The target is a DUF971 domain-containing protein from the Bacteroidota/Chlorobiota group, possibly just one domain of it: MHPLNFEQPSPELLAIRWQDETTSTISTTLLRQHCPCTNCRSNAHLIPTNGRSLLTQSMTTIRELVLIGSRQLQIIWEDGHQWGLYSWEMLRTLADQKLPGPEPNPPRRGG

The starting binder is an antibody Fv, numbered sequentially along each chain: VH: EVQLVESGGGLVQPGGSLRLSCAASGFTYSLPNIHWVRQAPGKGLEWVGWIYDFDGSTDYADSVKGRFTISADTSKNTAYLQMNSLRAEDTAVYYCARPSLKSYYWGQGTLVTVSS VL: DIQMTQSPSSLSASVGDRVTITCRASQDILLFLAWYQQKPGKAPKLLIYSGKNLASGVPSRFSGSGSGTDFTLTISSLQPEDFATYYCQQLFSLPFTFGQGTKVEIK

Predicted structure:
């Protein structure tokens, strides 16, 4: 399954139009939190989700999207981070909110 | 710097064939996705087709389907538009383009004239 | 195929005028719409992406609005260099069709 085009409904969202004529929307925060580069993956399951955000606006604002060959998306963030290559399968999984891997962090408690 | 350069345009007779090239440079590895767009003299832009996937996945506008074929050579970072069974209405400037979210890269265009 | 209809086909305006060009899609395309400027003898240039977002290096007098089927490109104060033809393109479904164009002439 391959993307046809990418758009941003807002600075905080990335919309993907897929070859199967479905459309997905992924938050840029979720994209940054699940960046597949080695450093980000090493830190993802250690990052607390309590009431203090570790991500600044520049870390979750997309500066540029770059297609890497026919199979991967590089996201260049406004803070200069650019080392994650997102496969089409990973983007599809993130859009469906189904990620194989480590246990997710607990959700923020209401309150 | 990202650049796209078209070549191969010229004069051809109806029913003839011509191959256009779109050489890409300044991209990271692999041939990027390439669209072909044409513009007949004094007319608007018409999307022609694209090559989407390393395995040769392509799609075309109905006006050229069955006559035009898009291919790529990743070792040369070059996409091709093979045009067969050319008609007078195929006379146009042909552009290659690589869309991105905030940036669209276009070549300078190459003229194809189909005339007796 | 999704048909894109631009209006008007041409217009004449004076420097400083507010110019509005519309683009209507034959079906809902969400925000998958781009606007281009093309000057004679040149390749098109991206002005607006995602229906409303200004592309890099484009003057702030250009703006886009709308979603779904109805989209608008606005030039708030027309400048002499804005004499060009403007196109919309849907990027929602193959084939990625263009509108027929709007020629803007300066009086």
């Amino acid at each position: 399954m391959h993307p046809l085009n990418f758009e941003q409904p807002s600075p905080e969202l990335l919309a993907i139009r897929w070859q199967d004529e479905t459309t997905s929307t992924i938050s840029t925060t979720l994209l940054r939190q699940h960046c597949p580069c080695t450093n980000c993956r090493s830190n993802a399951h250690l990052i607390p989700t309590n009431g203090r955000s570790l991500l600044t606006q520049s870390m979750t604002t997309i500066r540029e999207l770059v297609l890497i060959g026919s199979r991967q998306l590089q996201i260049i963030w406004e803070d200069g981070h650019q080392w994650g290559l997102y496969s089409w399968e990973m983007l599809r999984t993130l859009a469906d909110q189904k990620l194989p891997g480590p246990e997710p962090n607990p959700p923020r408690r209401g309150g | 710097e990202v650049q796209l350069v078209e070549s191969g345009g010229g004069l051809v007779q109806p029913g003839g064939s011509l191959r256009l090239s779109c050489a890409a440079s300044g991209f990271t590895y692999s041939l990027p996705n390439i669209h072909w767009v044409r513009q007949a003299p004094g007319k608007g832009l018409e999307w022609v087709g694209w090559i989407y996937d390393f395995d040769g996945s392509t799609d075309y506008a109905d006006s050229v389907k069955g006559r035009f074929t898009i291919s790529a050579d990743t070792s040369k970072n070059t996409a091709y538009l093979q045009m067969n069974s050319l008609r007078a209405e195929d006379t146009a400037v042909y552009y290659c383009a690589r869309p991105s979210l905030k940036s669209y890269y276009w070549g300078q265009g190459t003229l194809v004239t189909v005339s007796s | 195929d999704i048909q894109m209809t631009q209006s008007p086909s041409s217009l004449s305006a004076s420097v400083g005028d507010r110019v509005t060009i519309t683009c209507r899609a034959s079906q809902d395309i969400l925000l998958f719409l781009a606007w281009y400027q093309q000057k004679p003898g040149k390749a098109p240039k991206l002005l607006i992406y995602s229906g409303k977002n200004l592309a890099s290096g484009v003057p702030s007098r250009f703006s886009g609005s709308g979603s779904g089927t109805d989209f608008t490109l606005t030039i708030s104060s027309l400048q002499p260099e804005d004499f060009a033809t403007y196109y919309c393109q849907q990027l929602f479904s193959l084939p990625f069709t263009f509108g027929q164009g709007t020629k803007v002439e300066i009086k």

The site covers target His2 to Pro9, the strand around Arg17, the stretch from Ile62 to Arg71, and nearby Thr23 and Trp88. All structures and effects here come from a prediction model's assessment of the interface, and none is measured. Each design is compared with the reference, the best design so far.

## Design 1

Light Ser50Arg ranks far lower than the starting design. The serine in CDR-L2 hydrogen bonds to target Glu7 and the backbone of Gln8, while the variant has no reliable docking. Arginine could complement a glutamate, but is probably too long for this close fit.

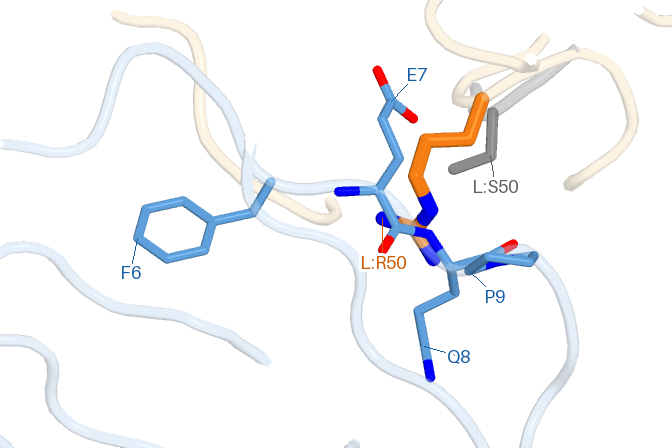
Light Ser50Arg overlaid on the reference pose near target Glu7 and Gln8, with the old side chain gray, the new one orange and target residues blue. In every panel, a dashed line is a polar contact in that particular model; the text goes by what most predictions agree on, which may be fewer bonds.

## Design 2

With heavy Leu101Asp, computed binding drops sharply. This CDR-H3 leucine rests against target Gln8 and Leu65, and with aspartate the model cannot place the antibody confidently. Burying a charge beside a leucine is a likely cost.

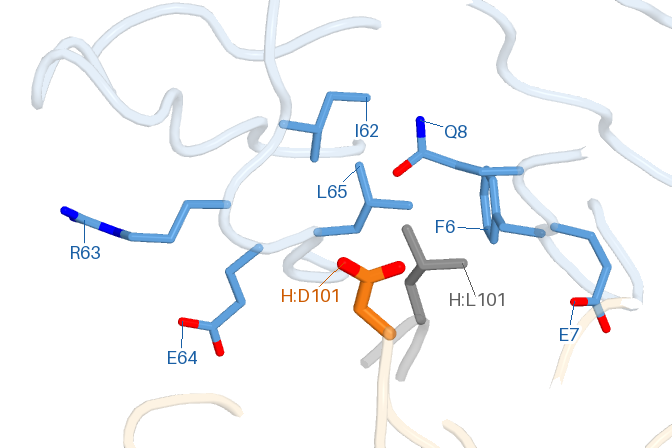
Heavy Leu101Asp near target Gln8 and Leu65.

## Design 3

Heavy Ser30Gln + heavy Asn33Met + light Ser93Trp is a poorer predicted binder. In the reference, these positions respectively graze target Gly69, contact Leu67 and hydrogen bond to Arg17. All three side chains grow and the docking becomes uncertain, with no single replacement identifiable as the cause.

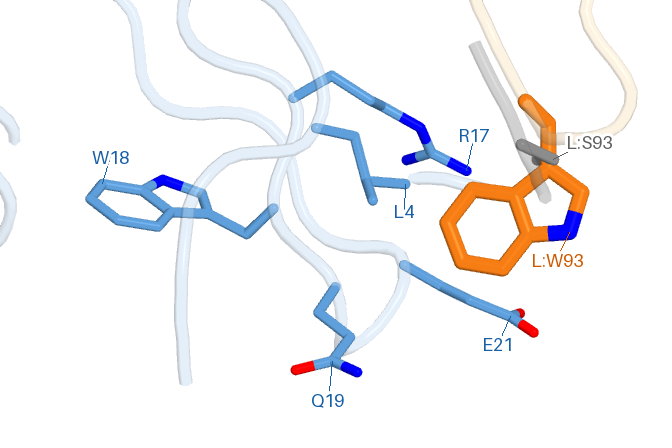
Light Ser93Trp near target Arg17 and Gln19.

## Design 4

Predicted affinity is much lower for heavy Lys102Arg + light Leu91Ser + light Phe92Trp. Heavy Lys102 hydrogen bonds to the backbone of target Ile62, while the two CDR-L3 residues lie against target Asn5 and Arg17. No dependable pose remains to show which replacement matters.

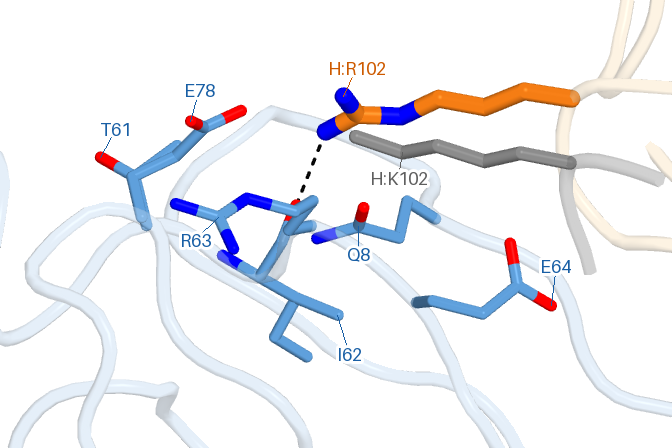
Heavy Lys102Arg near target Gln8, Ile62 and Arg63.

## Design 5

Heavy Leu101Ala + light Leu91Met + light Phe96Ile ranks far lower. The original side chains cover target Gln8 and Leu65, Asn5, and Leu4, respectively. The replacements are all nonpolar, yet the complex is no longer confidently modelled, suggesting that size and shape matter too.

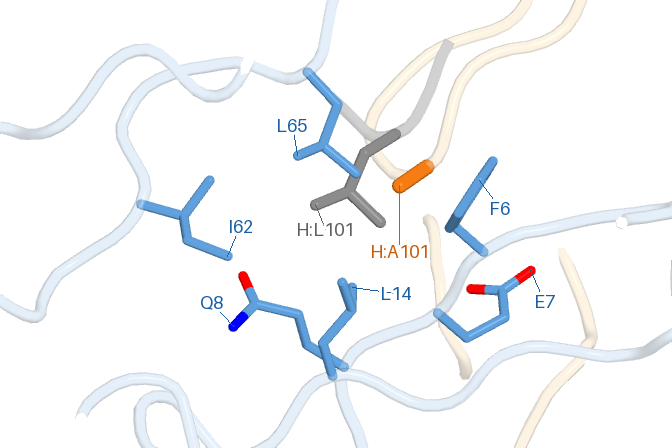
Heavy Leu101Ala overlaid on the reference pose near target Gln8 and Leu65.

## Design 6

Computed binding falls steeply with heavy Ser100Gly + light Phe32Ile + light Ser93Gly, and the pose is unresolved. The glycines remove hydroxyls that bond to target Glu64 and Arg17. Isoleucine replaces a ring spanning target Asn5, Glu7, Ala15, Arg17 and Thr23, a plausible loss that is not tested alone.

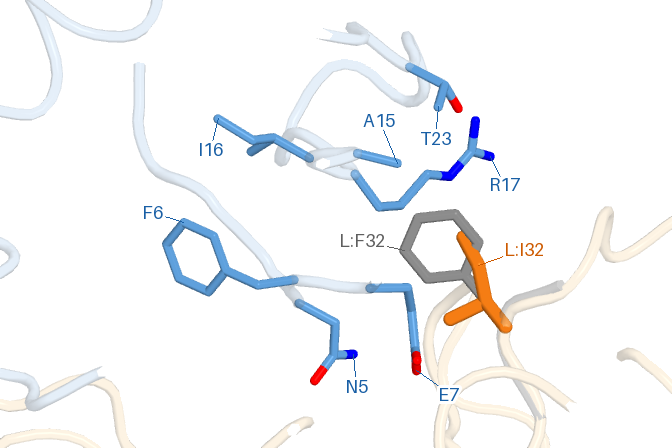
Light Phe32Ile overlaid on the reference pose near target Asn5, Glu7 and Arg17.

## Design 7

Heavy Ser100Leu is a much better predicted binder. It trades a hydrogen bond to target Glu64 for packing against Phe6, Leu65, Val66 and Leu67, and covering this hydrophobic patch probably explains the gain. Heavy Pro32 also reaches target Leu67, heavy Leu101 reaches Phe6, and heavy Ser57 bonds to His2. This becomes the reference.

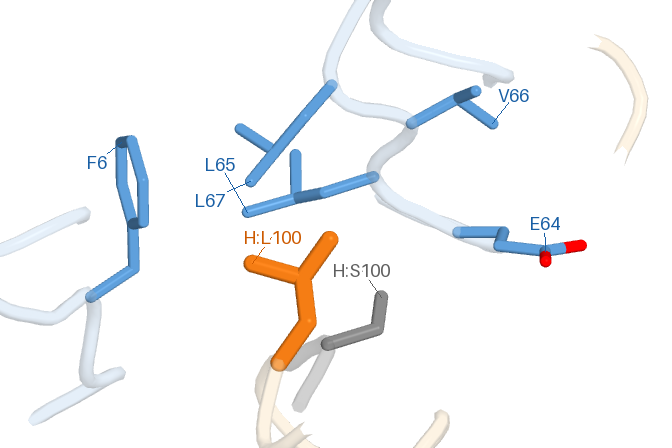
Heavy Ser100Leu with target Phe6 and Glu64 to Leu67.

## Design 8

Heavy Tyr52Ser + heavy Ser103Arg + light Phe92Tyr ranks far lower. Heavy Tyr52 lies against target His2, Pro3 and Trp88, whereas serine only brushes His2. Heavy Arg103 loses the serine's hydrogen bond to target Glu64, and light Tyr92 keeps the Arg17 contacts. That points toward the heavy chain replacements, without separating them.

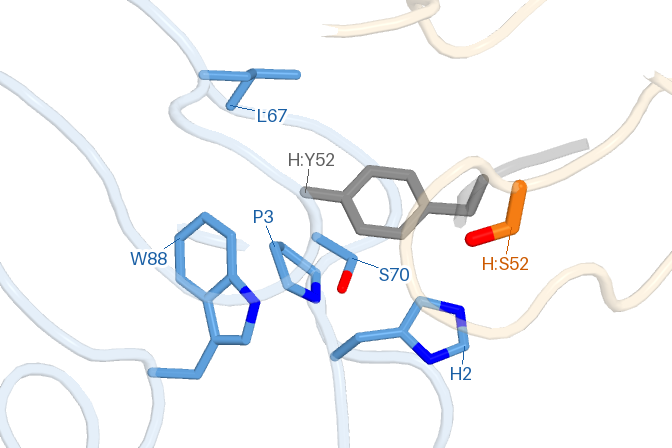
Heavy Tyr52Ser near target His2, Pro3 and Trp88.

## Design 9

With heavy Leu100Thr, predicted affinity is lower. Of the four target residues leucine covers, threonine just skims Leu65. Like the original serine, it seems too short and polar for this patch.

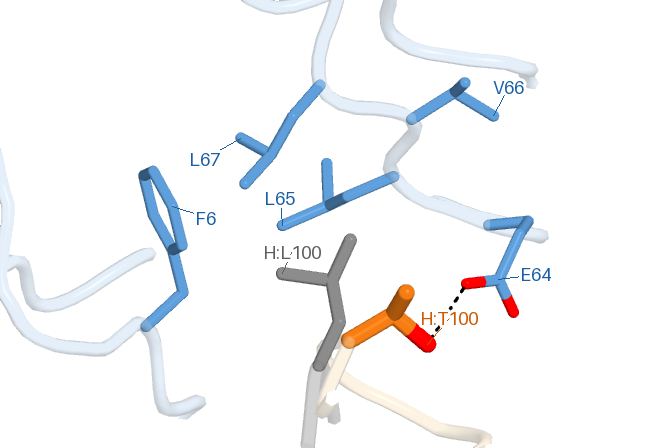
Heavy Leu100Thr with target Phe6 and Leu65 to Leu67.

## Design 10

Computed binding goes down with light Phe96Gln. The CDR-L3 ring sits against target Leu4, while glutamine makes only glancing contact with Leu4 and Asn5. A flexible amide is presumably a weaker partner for leucine, though several heavy chain contacts also shift.

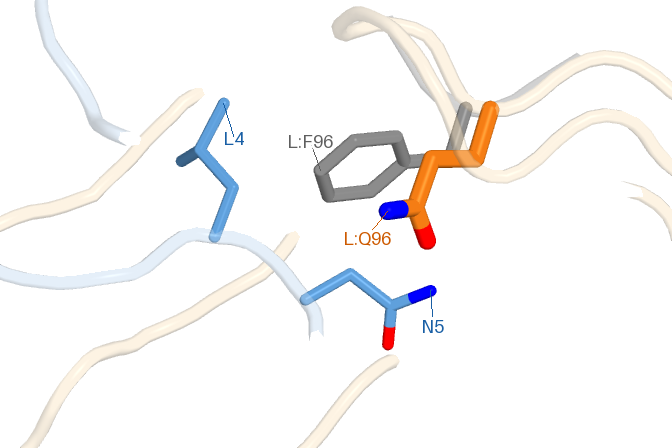
Light Phe96Gln beside target Leu4 and Asn5.

## Design 11

Heavy Ser57Lys + light Phe32Asp + light Phe92Lys is a far poorer predicted binder, with no trustworthy pose. Charges replace a serine bonded to target His2 and two rings that contact Arg17. On the reference geometry, light Asp32 would lie near target Glu7 and light Lys92 near Arg17, so repulsion may add to lost packing.

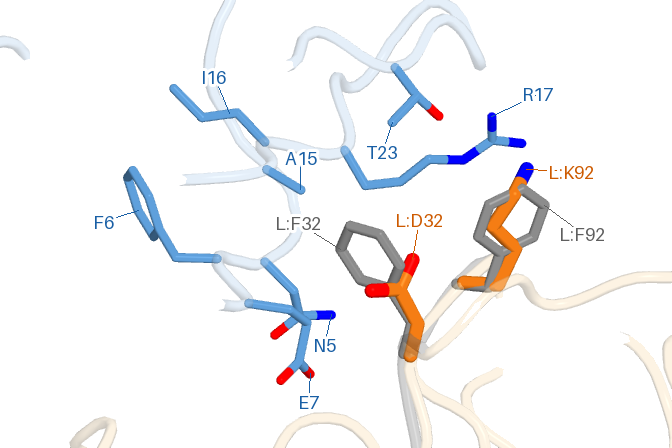
Light Phe32Asp and Phe92Lys overlaid on the reference pose near target Glu7 and Arg17.

## Design 12

Predicted affinity is much lower with heavy Asn33Gly + light Lys52Ser + light Leu94Lys. Heavy position 33 has little contact before or after, but light Ser52 loses the lysine's hydrogen bond to the backbone of target Pro9. Light Lys94 still touches target Leu4, bringing a charge near it, and light Phe96 loses its contact there. Any of these could contribute.

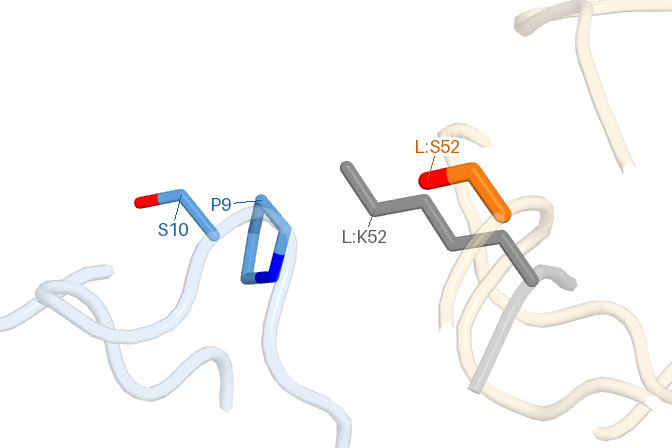
Light Lys52Ser near target Pro9 and Ser10.

## Design 13

Light Leu31Phe ranks higher. The CDR-L1 leucine reaches only target Pro9, while the ring also covers Glu7 and Ala15. The broader surface apparently outweighs the lost contacts of heavy Leu101 with target Phe6 and light Phe96 with Leu4. This is the new reference, with heavy Leu100 retained.

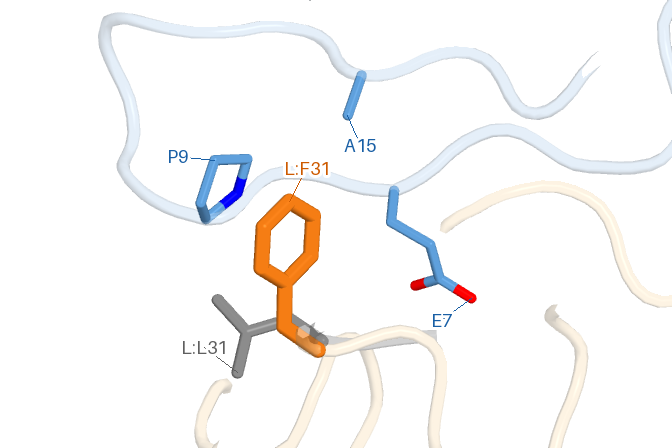
Light Leu31Phe with target Glu7, Pro9 and Ala15.

## Design 14

Computed binding goes up with heavy Ser57Asp + heavy Pro99Arg + heavy Lys102Arg. Heavy Asp57 turns a marginal contact with target His2 into a hydrogen bond. Heavy Arg99 forms a salt bridge with target Glu7, where proline only grazed Asn5. Heavy Arg102 keeps the bond to the target Ile62 backbone and adds bonds to Gln8 and the Arg63 backbone.

The gain belongs to the set, and all three carry forward into the reference. Since heavy Lys102Arg also appears in design 4, it need not be the cause of that drop.

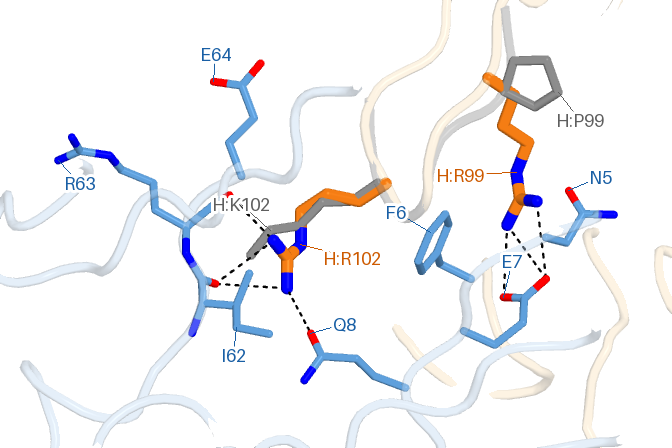
Heavy Pro99Arg and Lys102Arg with target Glu7, Gln8, Ile62 and Arg63.

## Design 15

Light Phe92Ile leaves predicted affinity about the same. Isoleucine preserves both the backbone hydrogen bond and the packing with target Arg17, so a ring appears unnecessary here. The reference keeps phenylalanine.

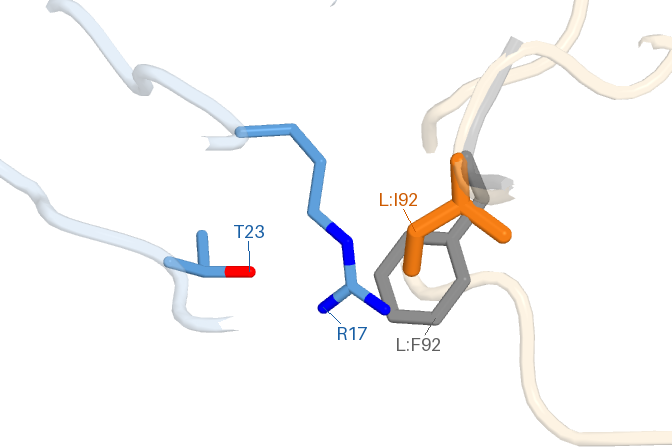
Light Phe92Ile beside target Arg17 and Thr23.

## Design 16

Light Leu91Asp ranks about level and is not carried forward. The backbone hydrogen bond and packing with target Asn5 survive, although the new carboxylate sits close to the like-charged Glu7. New interactions of heavy Asp57 with target Gln19 and heavy Arg102 with Glu78 may offset this.

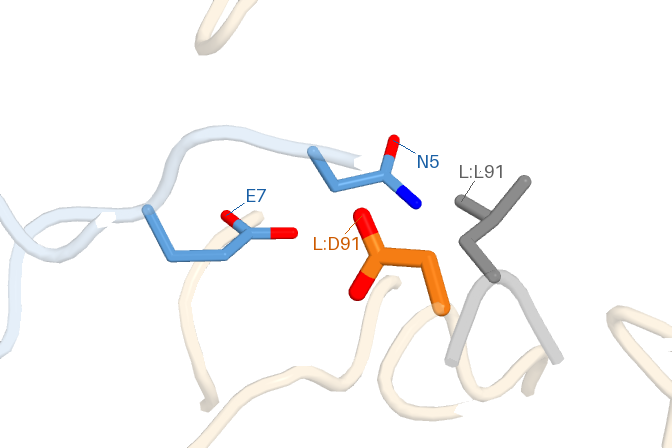
Light Leu91Asp beside target Asn5 and Glu7.

## Design 17

With heavy Asp57Thr, computed binding is essentially unchanged, and the reference stays. Threonine contacts target His2 without aspartate's hydrogen bond. That bond seems to add little, which suggests the arginines matter more in design 14.

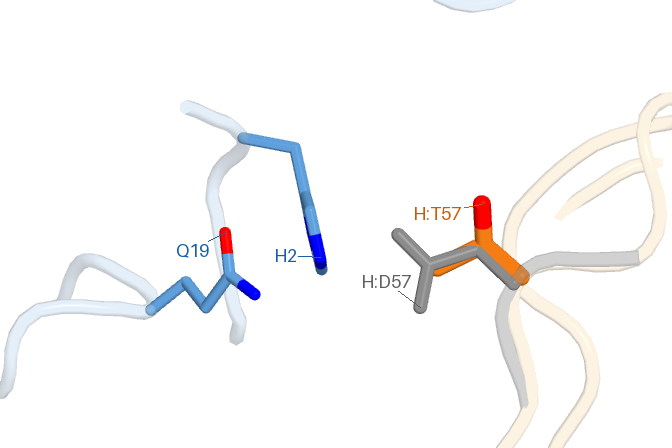
Heavy Asp57Thr near target His2 and Gln19.

## What the target wants

The best overall is design 14, carrying heavy Ser57Asp + Pro99Arg + Ser100Leu + Lys102Arg and light Leu31Phe. It ranks far higher than the start and has a confidently modelled interface.

Its sequence is: VH: EVQLVESGGGLVQPGGSLRLSCAASGFTYSLPNIHWVRQAPGKGLEWVGWIYDFDGDTDYADSVKGRFTISADTSKNTAYLQMNSLRAEDTAVYYCARRLLRSYYWGQGTLVTVSS VL: DIQMTQSPSSLSASVGDRVTITCRASQDILFFLAWYQQKPGKAPKLLIYSGKNLASGVPSRFSGSGSGTDFTLTISSLQPEDFATYYCQQLFSLPFTFGQGTKVEIK

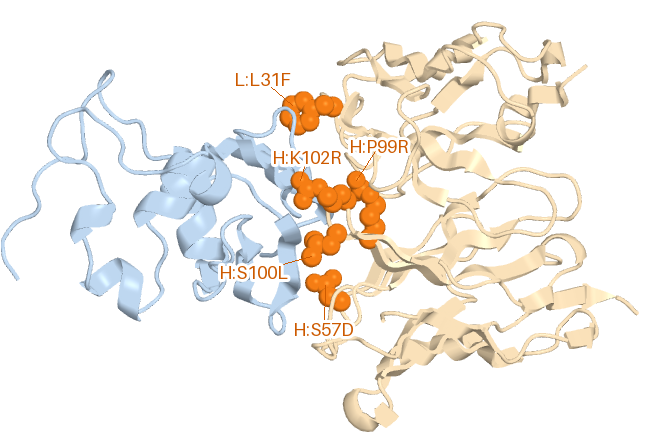
The final complex, with the target pale blue, the binder pale orange and side chains that differ from the start as orange spheres.

Above all, the predictions favor a leucine-sized hydrophobe at heavy 100, covering target Phe6 and Leu65 to Leu67, with heavy Leu101 alongside. They also favor aromatic rings at light 31, over target Glu7, Pro9 and Ala15, and at light 96, against Leu4. Light Phe32 and heavy Tyr52 make broad contacts and look worth keeping, although they are only replaced in combinations.

Around target Glu7, Gln8 and the Ile62 and Arg63 backbone, the favored arrangement is polar: a small serine at light 50 and arginines at heavy 99 and 102, the latter two supported as part of a set. Heavy 57 and light 91 and 92 each tolerate an alternative, the light pair probably because their hydrogen bonds use the backbone.

The predictions argue against a long side chain at light 50, an acid at heavy 101, and short or polar replacements for the hydrophobes at heavy 100 and light 96.